# Substitutions in a nanobody modelled against a Pseudomonadota ATP-dependent DNA ligase

Target, DNA ligase (ATP), possibly a single domain: MKIKCIQSESFAIVGYEPSAIALGGIGRLLLAARKGDGLVYVGGVGTGFTQATGTALRKQMDKLIIDKPSLAMPLRKKGYRWIKPQLIAEIALRGWTDDGKLRHASYKGLRHDADEASVYRLR

Starting nanobody, numbered sequentially along the chain: QVQLQESGGGLVQPGGSLRLSCAASGSLYDIIREGWYRQTPGNQRELVATILGLGNTYYADSLKGRFTISRENAENTVYLQMNSLKPEDTAIYYCKYLSLTRDFLWKRYWGQGTQVTVSS

Folding the sequences together gives this model.
Amino acid sequence: MKIKCIQSESFAIVGYEPSAIALGGIGRLLLAARKGDGLVYVGGVGTGFTQATGTALRKQMDKLIIDKPSLAMPLRKKGYRWIKPQLIAEIALRGWTDDGKLRHASYKGLRHDADEASVYRLR
Amino acid sequence: QVQLQESGGGLVQPGGSLRLSCAASGSLYDIIREGWYRQTPGNQRELVATILGLGNTYYADSLKGRFTISRENAENTVYLQMNSLKPEDTAIYYCKYLSLTRDFLWKRYWGQGTQVTVSS
């Protein structure tokens, strides 16, 4: 069987954008990879949620709000809500952009069986 | 400076129980998760159980139902209750804390390990 273009990797959730249209939902999930001892922002994912799974994840994330991003390089953006990087997401993607962001990413769920060592490591 | 102190290991007969504890001393800024891992000779450490800062727990599938992780927040102590122990549970058990530093970066702390031996 040949290898498909779609990859599946784990990332730390560092924040979200609320949904503009679904109360208590997620517009975009903000993701980070490991680099050294820190986390580096690798983009967001706006697909792969049902209304039910998005609402449930949002309830968990709202308990983890922090004032600043848990990122090695600060990121400033209005409308972003930052969270403690306690949650690890499995993400389907079709590669990376030239500036190091996820391409065609889709949320597949939380990795309850994973620890921080499972989070994707950048070179 | 953070130090982890593990206790509760030892020799136990098959079917017996042990309770491991791991106390963290020093300043931990913000605990993201705690966990128990085990290692047998010639193998990598494997995750046994983890508890998140909010209290959610996860267990390795092979250990479900026999082991329980819990936390005492007032003492920064995490426990592993091990019941119905089998010879294959023989290993060095390590605790790990994952904390957030004051500049919001991950920091890992490992204990030195405690030997659990299940033998008739």
């Amino acid at each position: 069987m040949k290898i498909k273009c779609i990859q599946s990797e784990s990332f730390a959730i560092v924040g979200y954008e609320p949904s503009a249209i679904a109360l208590g939902g997620i517009g975009r999930l903000l993701l980070a990879a490991r680099k050294g001892d820190g986390l580096v922002y690798v983009g967001g994912v706006g697909t792969g949620f049902t209304q039910a799974t998005g609402t449930a994840l949002r309830k968990q994330m709202d308990k983890l709000i922090i004032d600043k991003p848990s990122l090695a390089m600060p990121l400033r953006k209005k409308g972003y809500r930052w969270i403690k990087p306690q949650l690890i997401a499995e993400i389907a993607l079709r590669g990376w952009t030239d500036d190091g962001k996820l391409r065609h990413a889709s949320y597949k769920g939380l990795r309850h069986d994973a620890d921080e060592a499972s989070v994707y490591r950048l070179r | 400076q953070v130090q982890l102190q593990e206790s509760g290991g030892g020799l136990v007969q098959p079917g017996g129980s042990l309770r491991l504890s791991c106390a963290a001393s020093g300043s931990l800024y913000d605990i993201i998760r705690e966990g128990w891992y085990r290692q047998t000779p010639g193998n990598q450490r494997e995750l046994v159980a983890t508890i998140l800062g909010l209290g959610n727990t996860y267990y390795a599938d092979s250990l479900k139902g026999r082991f329980t992780i819990s936390r005492e927040n007032a003492e920064n102590t995490v426990y592993l209750q091990m019941n119905s122990l089998k010879p294959e549970d023989t290993a060095i058990y390590y605790c790990k804390y994952l904390s957030l530093t004051r500049d919001f970066l991950w920091k890992r702390y490992w204990g030195q390990g405690t030997q659990v031996t299940v033998s008739s």

All structures and binding changes here are computed predictions, not measurements.

## Trial 1: p.Asp30Gln/p.Leu52Trp

Against the starting design, our first reference, this pair ranks far worse. In the binder, CDR1 Asp30 forms a salt bridge with target Lys84, and CDR2 Leu52 rests on target Gln86. Glutamine removes the charge and tryptophan adds bulk; either might explain why the variant cannot be placed reliably.

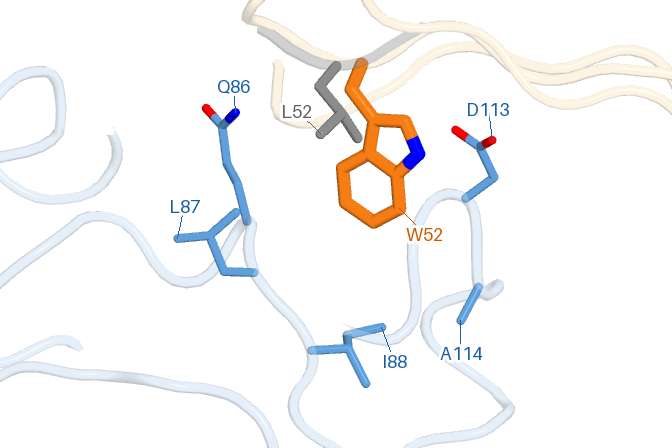
Binder p.Leu52Trp near target Gln86, Leu87 and Ala114, with the old side chain gray, the new one orange and target residues blue. These views use one predicted model apiece and draw its polar contacts as dashes; only those that persist from model to model count as bonds in the text.

## Trial 2: p.Glu34Ser/p.Phe104Tyr

The modelled interaction gets stronger. CDR3 Tyr104 keeps phenylalanine's packing on target Ile66, Lys68 and Ser70 and its backbone hydrogen bond to Ser70, while adding a hydrogen bond to Asp67. The new hydroxyl plausibly helps, though CDR1 Ser34 may contribute despite having, like the glutamate, no steady target contact. Binder Tyr58 loses its packing on target Asp113. This variant becomes the reference.

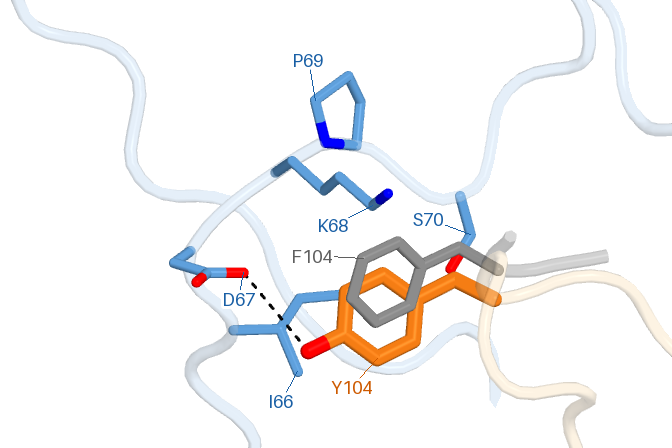
Binder p.Phe104Tyr beside target Ile66 through Ser70.

## Trial 3: p.Gly53Asn/p.Trp106Arg

These substitutions are expected to reduce affinity. CDR3 Trp106 packs against target Ala12, Arg34, Leu39, Pro85, Glu116 and Val119, and hydrogen-bonds to the Pro85 backbone. Arginine keeps the Leu39 and Pro85 packing and gains a Glu116 salt bridge, probably a poor trade for the broad ring. CDR2 Asn53 preserves glycine's backbone hydrogen bond to target Gln86.

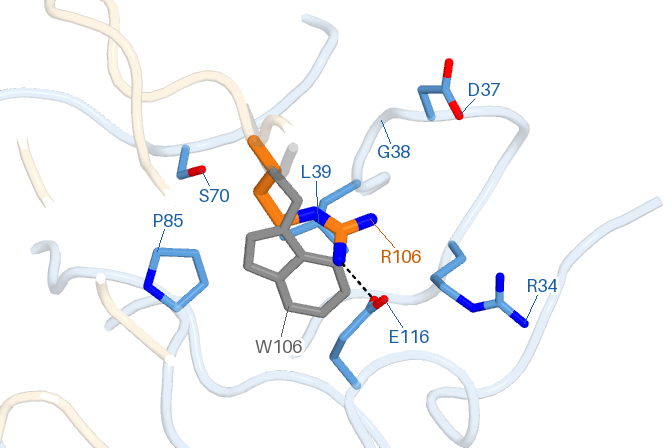
Binder p.Trp106Arg among target Arg34, Leu39, Pro85 and Glu116.

## Trial 4: p.Tyr58Gln/p.Trp106Asn

Binding is predicted to be greatly impaired. Binder Asn106 exchanges all of tryptophan's contacts for a hydrogen bond to target Ser70, apparently too small and polar for that largely nonpolar patch. In CDR2, Gln58 still touches target His112 but lacks tyrosine's hydrogen bond to it.

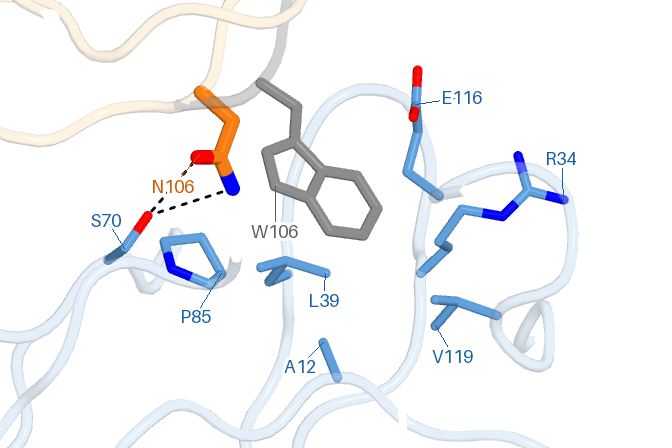
Binder p.Trp106Asn with target Leu39, Ser70, Pro85 and Val119.

## Trial 5: p.Gly53Arg/p.Lys96Asp

This variant ranks far worse, with no trustworthy pose. CDR3 Lys96 normally forms salt bridges with target Asp115 and Glu116, which would likely repel an aspartate. Arginine at binder position 53 may also crowd the backbone contact with target Gln86.

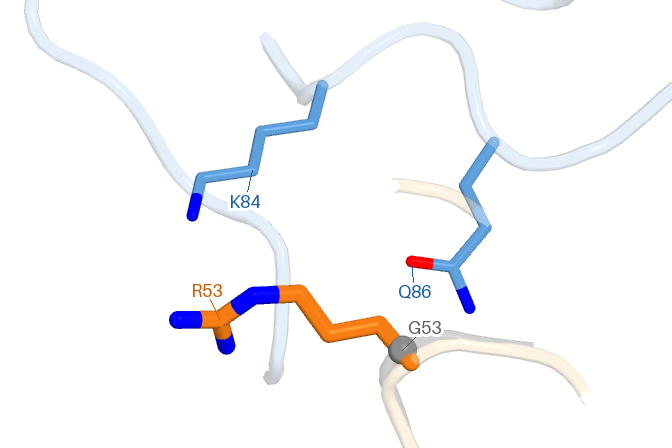
Binder p.Gly53Arg near target Lys84 and Gln86.

## Trial 6: p.Asp30Glu/p.Tyr104Asp

The pair is expected to hurt considerably. Binder Asp104 removes the ring from target Ile66, Lys68 and Ser70 and could put negative charge beside Asp67. Binder Glu30 keeps the charge that pairs with target Lys84 but lengthens its reach. The placement is too uncertain to show new contacts.

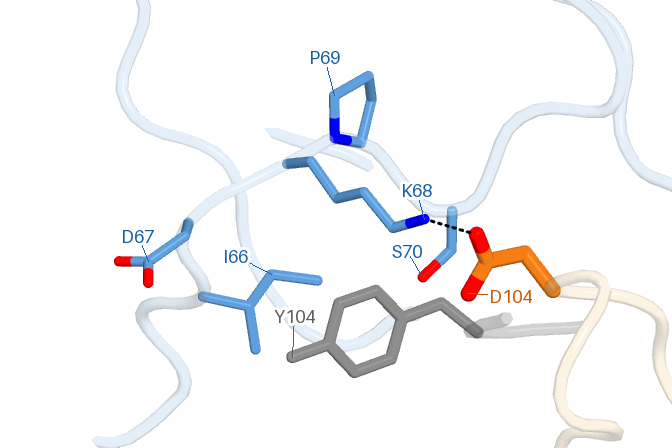
Binder p.Tyr104Asp along the target loop from Ile66 to Ser70.

## Trial 7: p.Arg33Tyr/p.Leu100Tyr

A large loss of affinity is predicted, and no dependable pose emerges. CDR1 Arg33 hydrogen-bonds to the backbone of target Gln86 and Ala114, an arrangement tyrosine probably cannot copy. CDR3 Leu100 lies against target Lys84 and Pro85, where a ring may fit poorly.

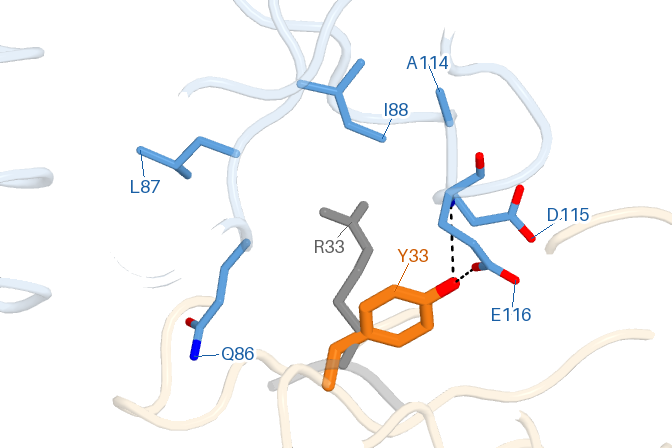
Binder p.Arg33Tyr near target Gln86, Ala114 and Asp115.

## Trial 8: p.Tyr58Lys/p.Lys96Arg

Here the modelled interaction gets much weaker. Binder Arg96 keeps the salt bridge to target Glu116 but loses Asp115, suggesting that positive charge alone may not suffice. Binder Lys58 leaves target His112 for Asp113. The hydrogen bonds from binder Gly53 to target Gln86 and from binder Trp106 to target Pro85 also disappear.

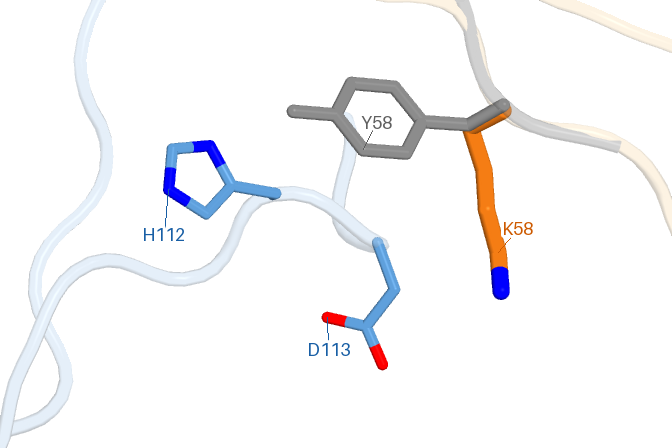
Binder p.Tyr58Lys by target His112 and Asp113, with the old binder laid onto the new pose.

## Trial 9: p.Lys96Gln/p.Tyr104Val

Together these rank far below the reference. Binder Gln96 has no charge for target Asp115 and Glu116, while binder Val104 lacks the ring and hydroxyl that engage target Ile66 and Asp67. Either loss could account for the unresolved pose.

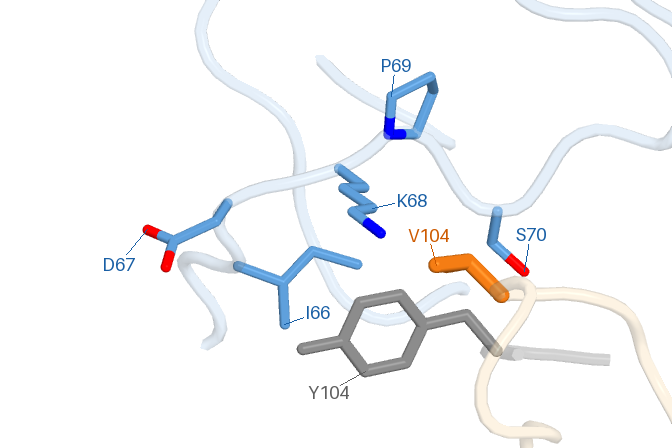
Binder p.Tyr104Val next to target Ile66, Asp67, Lys68 and Ser70.

## Trial 10: p.Gly53Asp/p.Arg108Ala

This combination is predicted to impair binding. In the reference, CDR3 Arg108 forms a salt bridge with target Glu116; alanine only grazes that residue. This loss may outweigh any relief from removing a positive charge near target Arg34. Binder Asp53 retains the backbone hydrogen bond to target Gln86, but neighboring Leu54 loses its own.

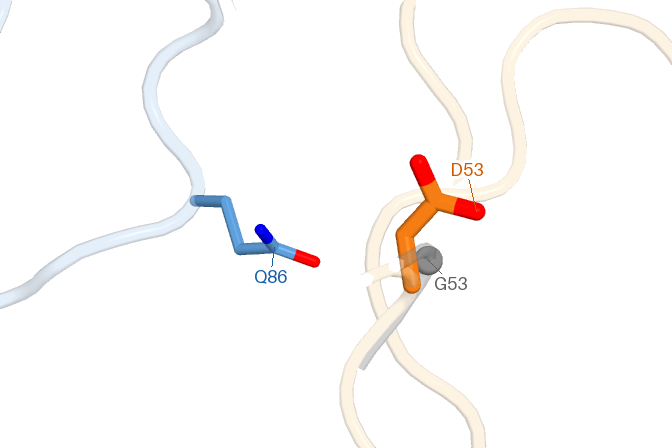
Binder p.Gly53Asp beside target Gln86.

## Trial 11: p.Leu28Ile/p.Leu105Lys

These changes are expected to enhance affinity. Neither CDR1 position 28 nor CDR3 position 105 touches the target consistently, before or after. Framework Leu47 gains packing on target Ala114, while binder Leu54 loses its backbone hydrogen bond to target Gln86. The contacts offer no clear explanation. Both substitutions join the reference.

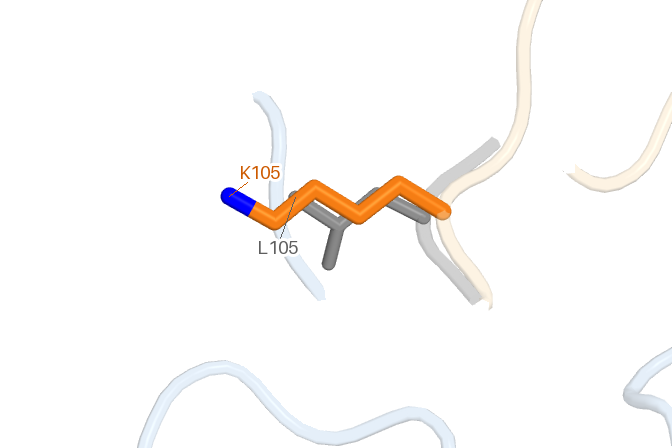
Binder p.Leu105Lys, with no target residue close enough to draw.

## Trial 12: p.Arg33His/p.Leu98Pro

The variant ranks much worse and lacks a credible pose. Binder His33 is probably too short to reproduce arginine's hydrogen bonds to target Gln86 and Ala114. Proline replaces the CDR3 leucine resting on target Glu116 and may distort the binder's backbone.

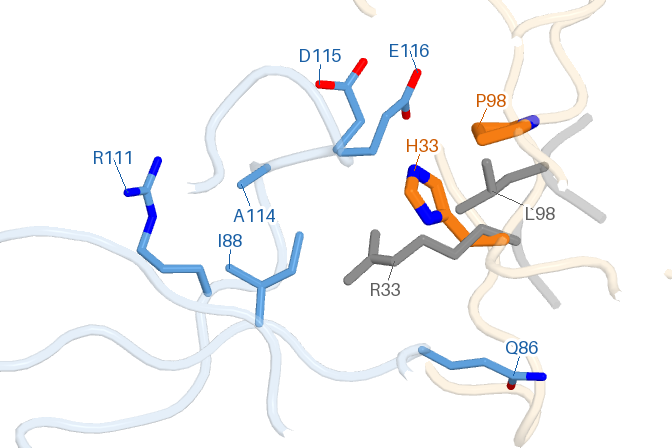
Binder p.Arg33His/p.Leu98Pro near target Gln86, Ala114, Asp115 and Glu116.

## Trial 13: p.Tyr104Ser/p.Trp106Tyr

Predicted binding weakens sharply. Binder Ser104 retains only packing on target Ser70. Binder Tyr106 still touches target Arg34, Leu39 and Glu116, but loses Ala12, Pro85 and Val119. Binder residues 105, 106 and 108 gain contacts with target Asp37, suggesting a shifted CDR3 that fails to compensate for the smaller side chains.

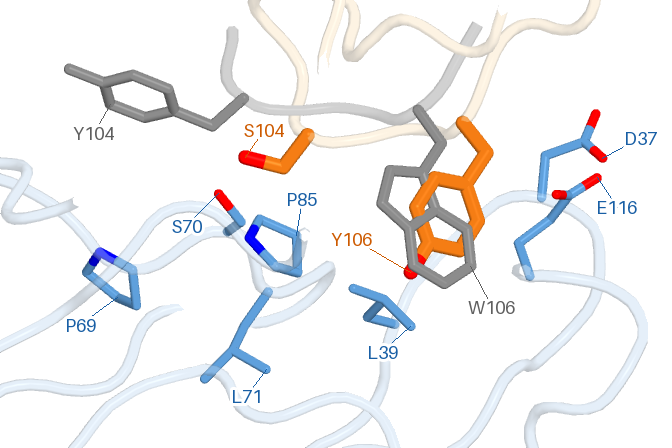
Binder p.Tyr104Ser/p.Trp106Tyr with target Asp37, Leu39, Ser70 and Pro85.

## Trial 14: p.Leu100Ala/p.Tyr104Asn

These substitutions are expected to hurt badly. Binder Ala100 offers less surface to target Lys84 and Pro85, and binder Asn104 has no ring to lay against target Ile66 and Lys68. Lost packing is a plausible cause, although the variant's position remains uncertain.

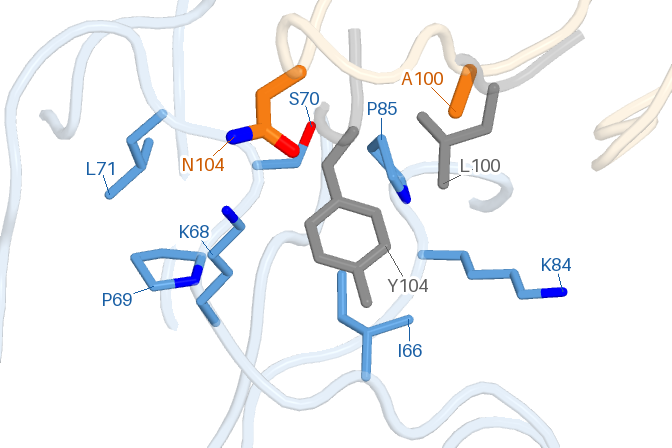
Binder p.Leu100Ala/p.Tyr104Asn laid onto the earlier design's pose, near target Ile66, Lys68, Lys84 and Pro85.

## Trial 15: p.Leu100Ala/p.Tyr104Phe

This pairing ranks far worse, again without a reliable pose. Phenylalanine cannot hydrogen-bond to target Asp67, but it packed on that loop in the starting design. Suspicion therefore falls on binder Ala100 and reduced packing against target Lys84 and Pro85, though alanine is not tested alone.

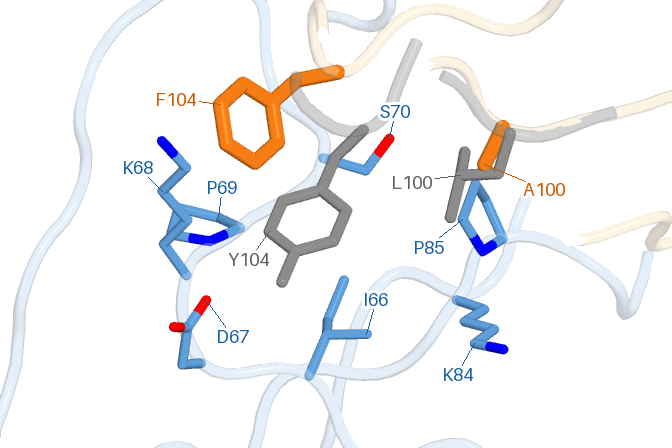
Binder p.Leu100Ala/p.Tyr104Phe laid onto the earlier design's pose, near target Asp67, Ser70, Lys84 and Pro85.

## Trial 16: p.Leu54Met/p.Leu98Phe

The modelled interaction becomes far weaker. Like the leucines they replace, CDR2 Met54 touches target Lys63 and Leu64, and CDR3 Phe98 touches target Glu116. Binder Trp106 loses its hydrogen bond to target Pro85, while binder Tyr58 regains one to target His112. These modest shifts do not explain so large a drop.

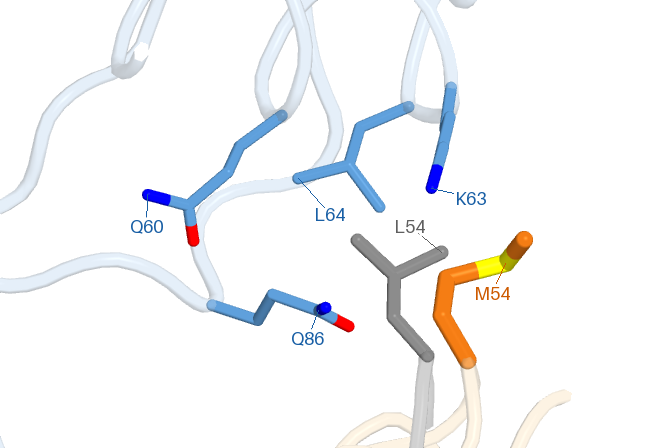
Binder p.Leu54Met near target Gln60, Lys63, Leu64 and Gln86.

## Trial 17: p.Gly55Asp/p.Tyr58Trp

This pair is predicted to improve binding. Binder Trp58 extends tyrosine's packing on target His112 to Asp113, plausibly through its larger ring. CDR2 position 55 still has no steady contact, though an indirect effect is possible. Target Gln86 gains a backbone hydrogen bond from binder Ile32 and packing from Arg33, while losing its bond to Gly53. Binder Leu54 leaves target Lys63 and Leu64. The variant takes over as the reference.

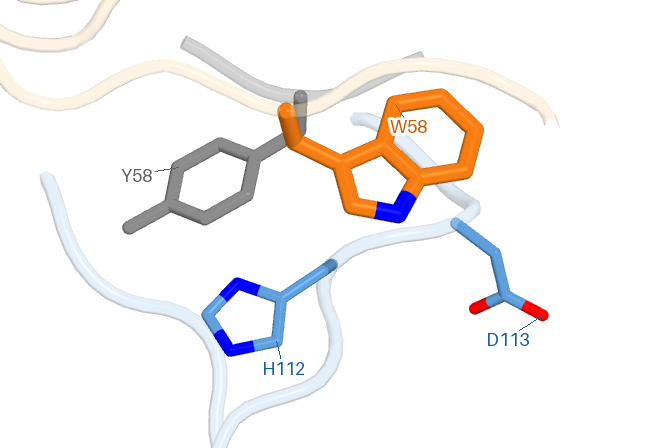
Binder p.Tyr58Trp against target His112 and Asp113.

## Trial 18: p.Asp30Tyr/p.Leu52Phe

Affinity is expected to fall steeply. Binder Tyr30 trades the salt bridge with target Lys84 for packing there and a hydrogen bond to Gln86. Binder Phe52 moves from target Gln86 to His112, and the newly gained Gln86 contacts of binder Ile32 and Arg33 vanish. The rings appear to unsettle this region.

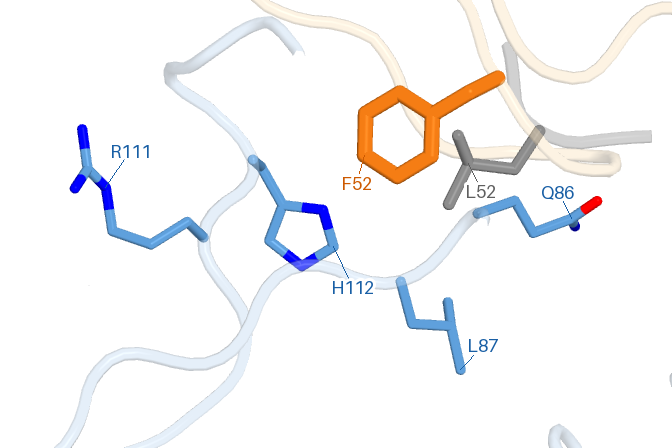
Binder p.Leu52Phe near target Gln86, Arg111 and His112.

## What this target wants from a binder

The best design comes from trial 17 and carries p.Leu28Ile/p.Glu34Ser/p.Gly55Asp/p.Tyr58Trp/p.Phe104Tyr/p.Leu105Lys. It ranks far better than the start, with a confidently predicted interface.

Final sequence: QVQLQESGGGLVQPGGSLRLSCAASGSIYDIIRSGWYRQTPGNQRELVATILGLDNTWYADSLKGRFTISRENAENTVYLQMNSLKPEDTAIYYCKYLSLTRDYKWKRYWGQGTQVTVSS

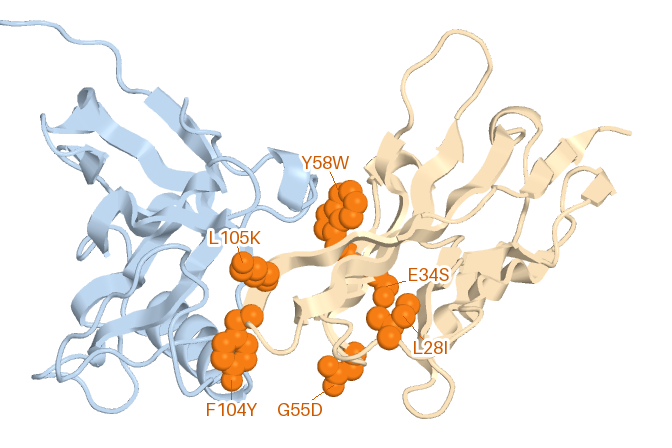
The whole final complex, with the target pale blue, the binder pale orange and side chains differing from the start as orange spheres.

Because substitutions come in pairs, individual preferences are inferences. The predictions favor large aromatics at specific binder positions: Trp106 on the target patch around Leu39, Pro85 and Val119, Tyr104 along the Ile66 to Ser70 loop, and Trp58 against His112 and Asp113.

They also favor matched charges, with binder Lys96 facing target Asp115 and Glu116, binder Arg108 facing target Glu116, and binder Asp30 facing target Lys84. Binder Arg33 supplies hydrogen bonds to the target backbone at Gln86 and Ala114, and framework Tyr37 supplies one to target Asp115. Leucines at binder positions 52, 98 and 100 provide moderately sized packing surfaces.

The predictions argue against shrinking binder residues 100, 104 or 106, putting rings at 52, 98 or 100, and replacing Gly53, Arg33 or the paired charges. Even swaps that preserve charge appear only in variants that rank worse.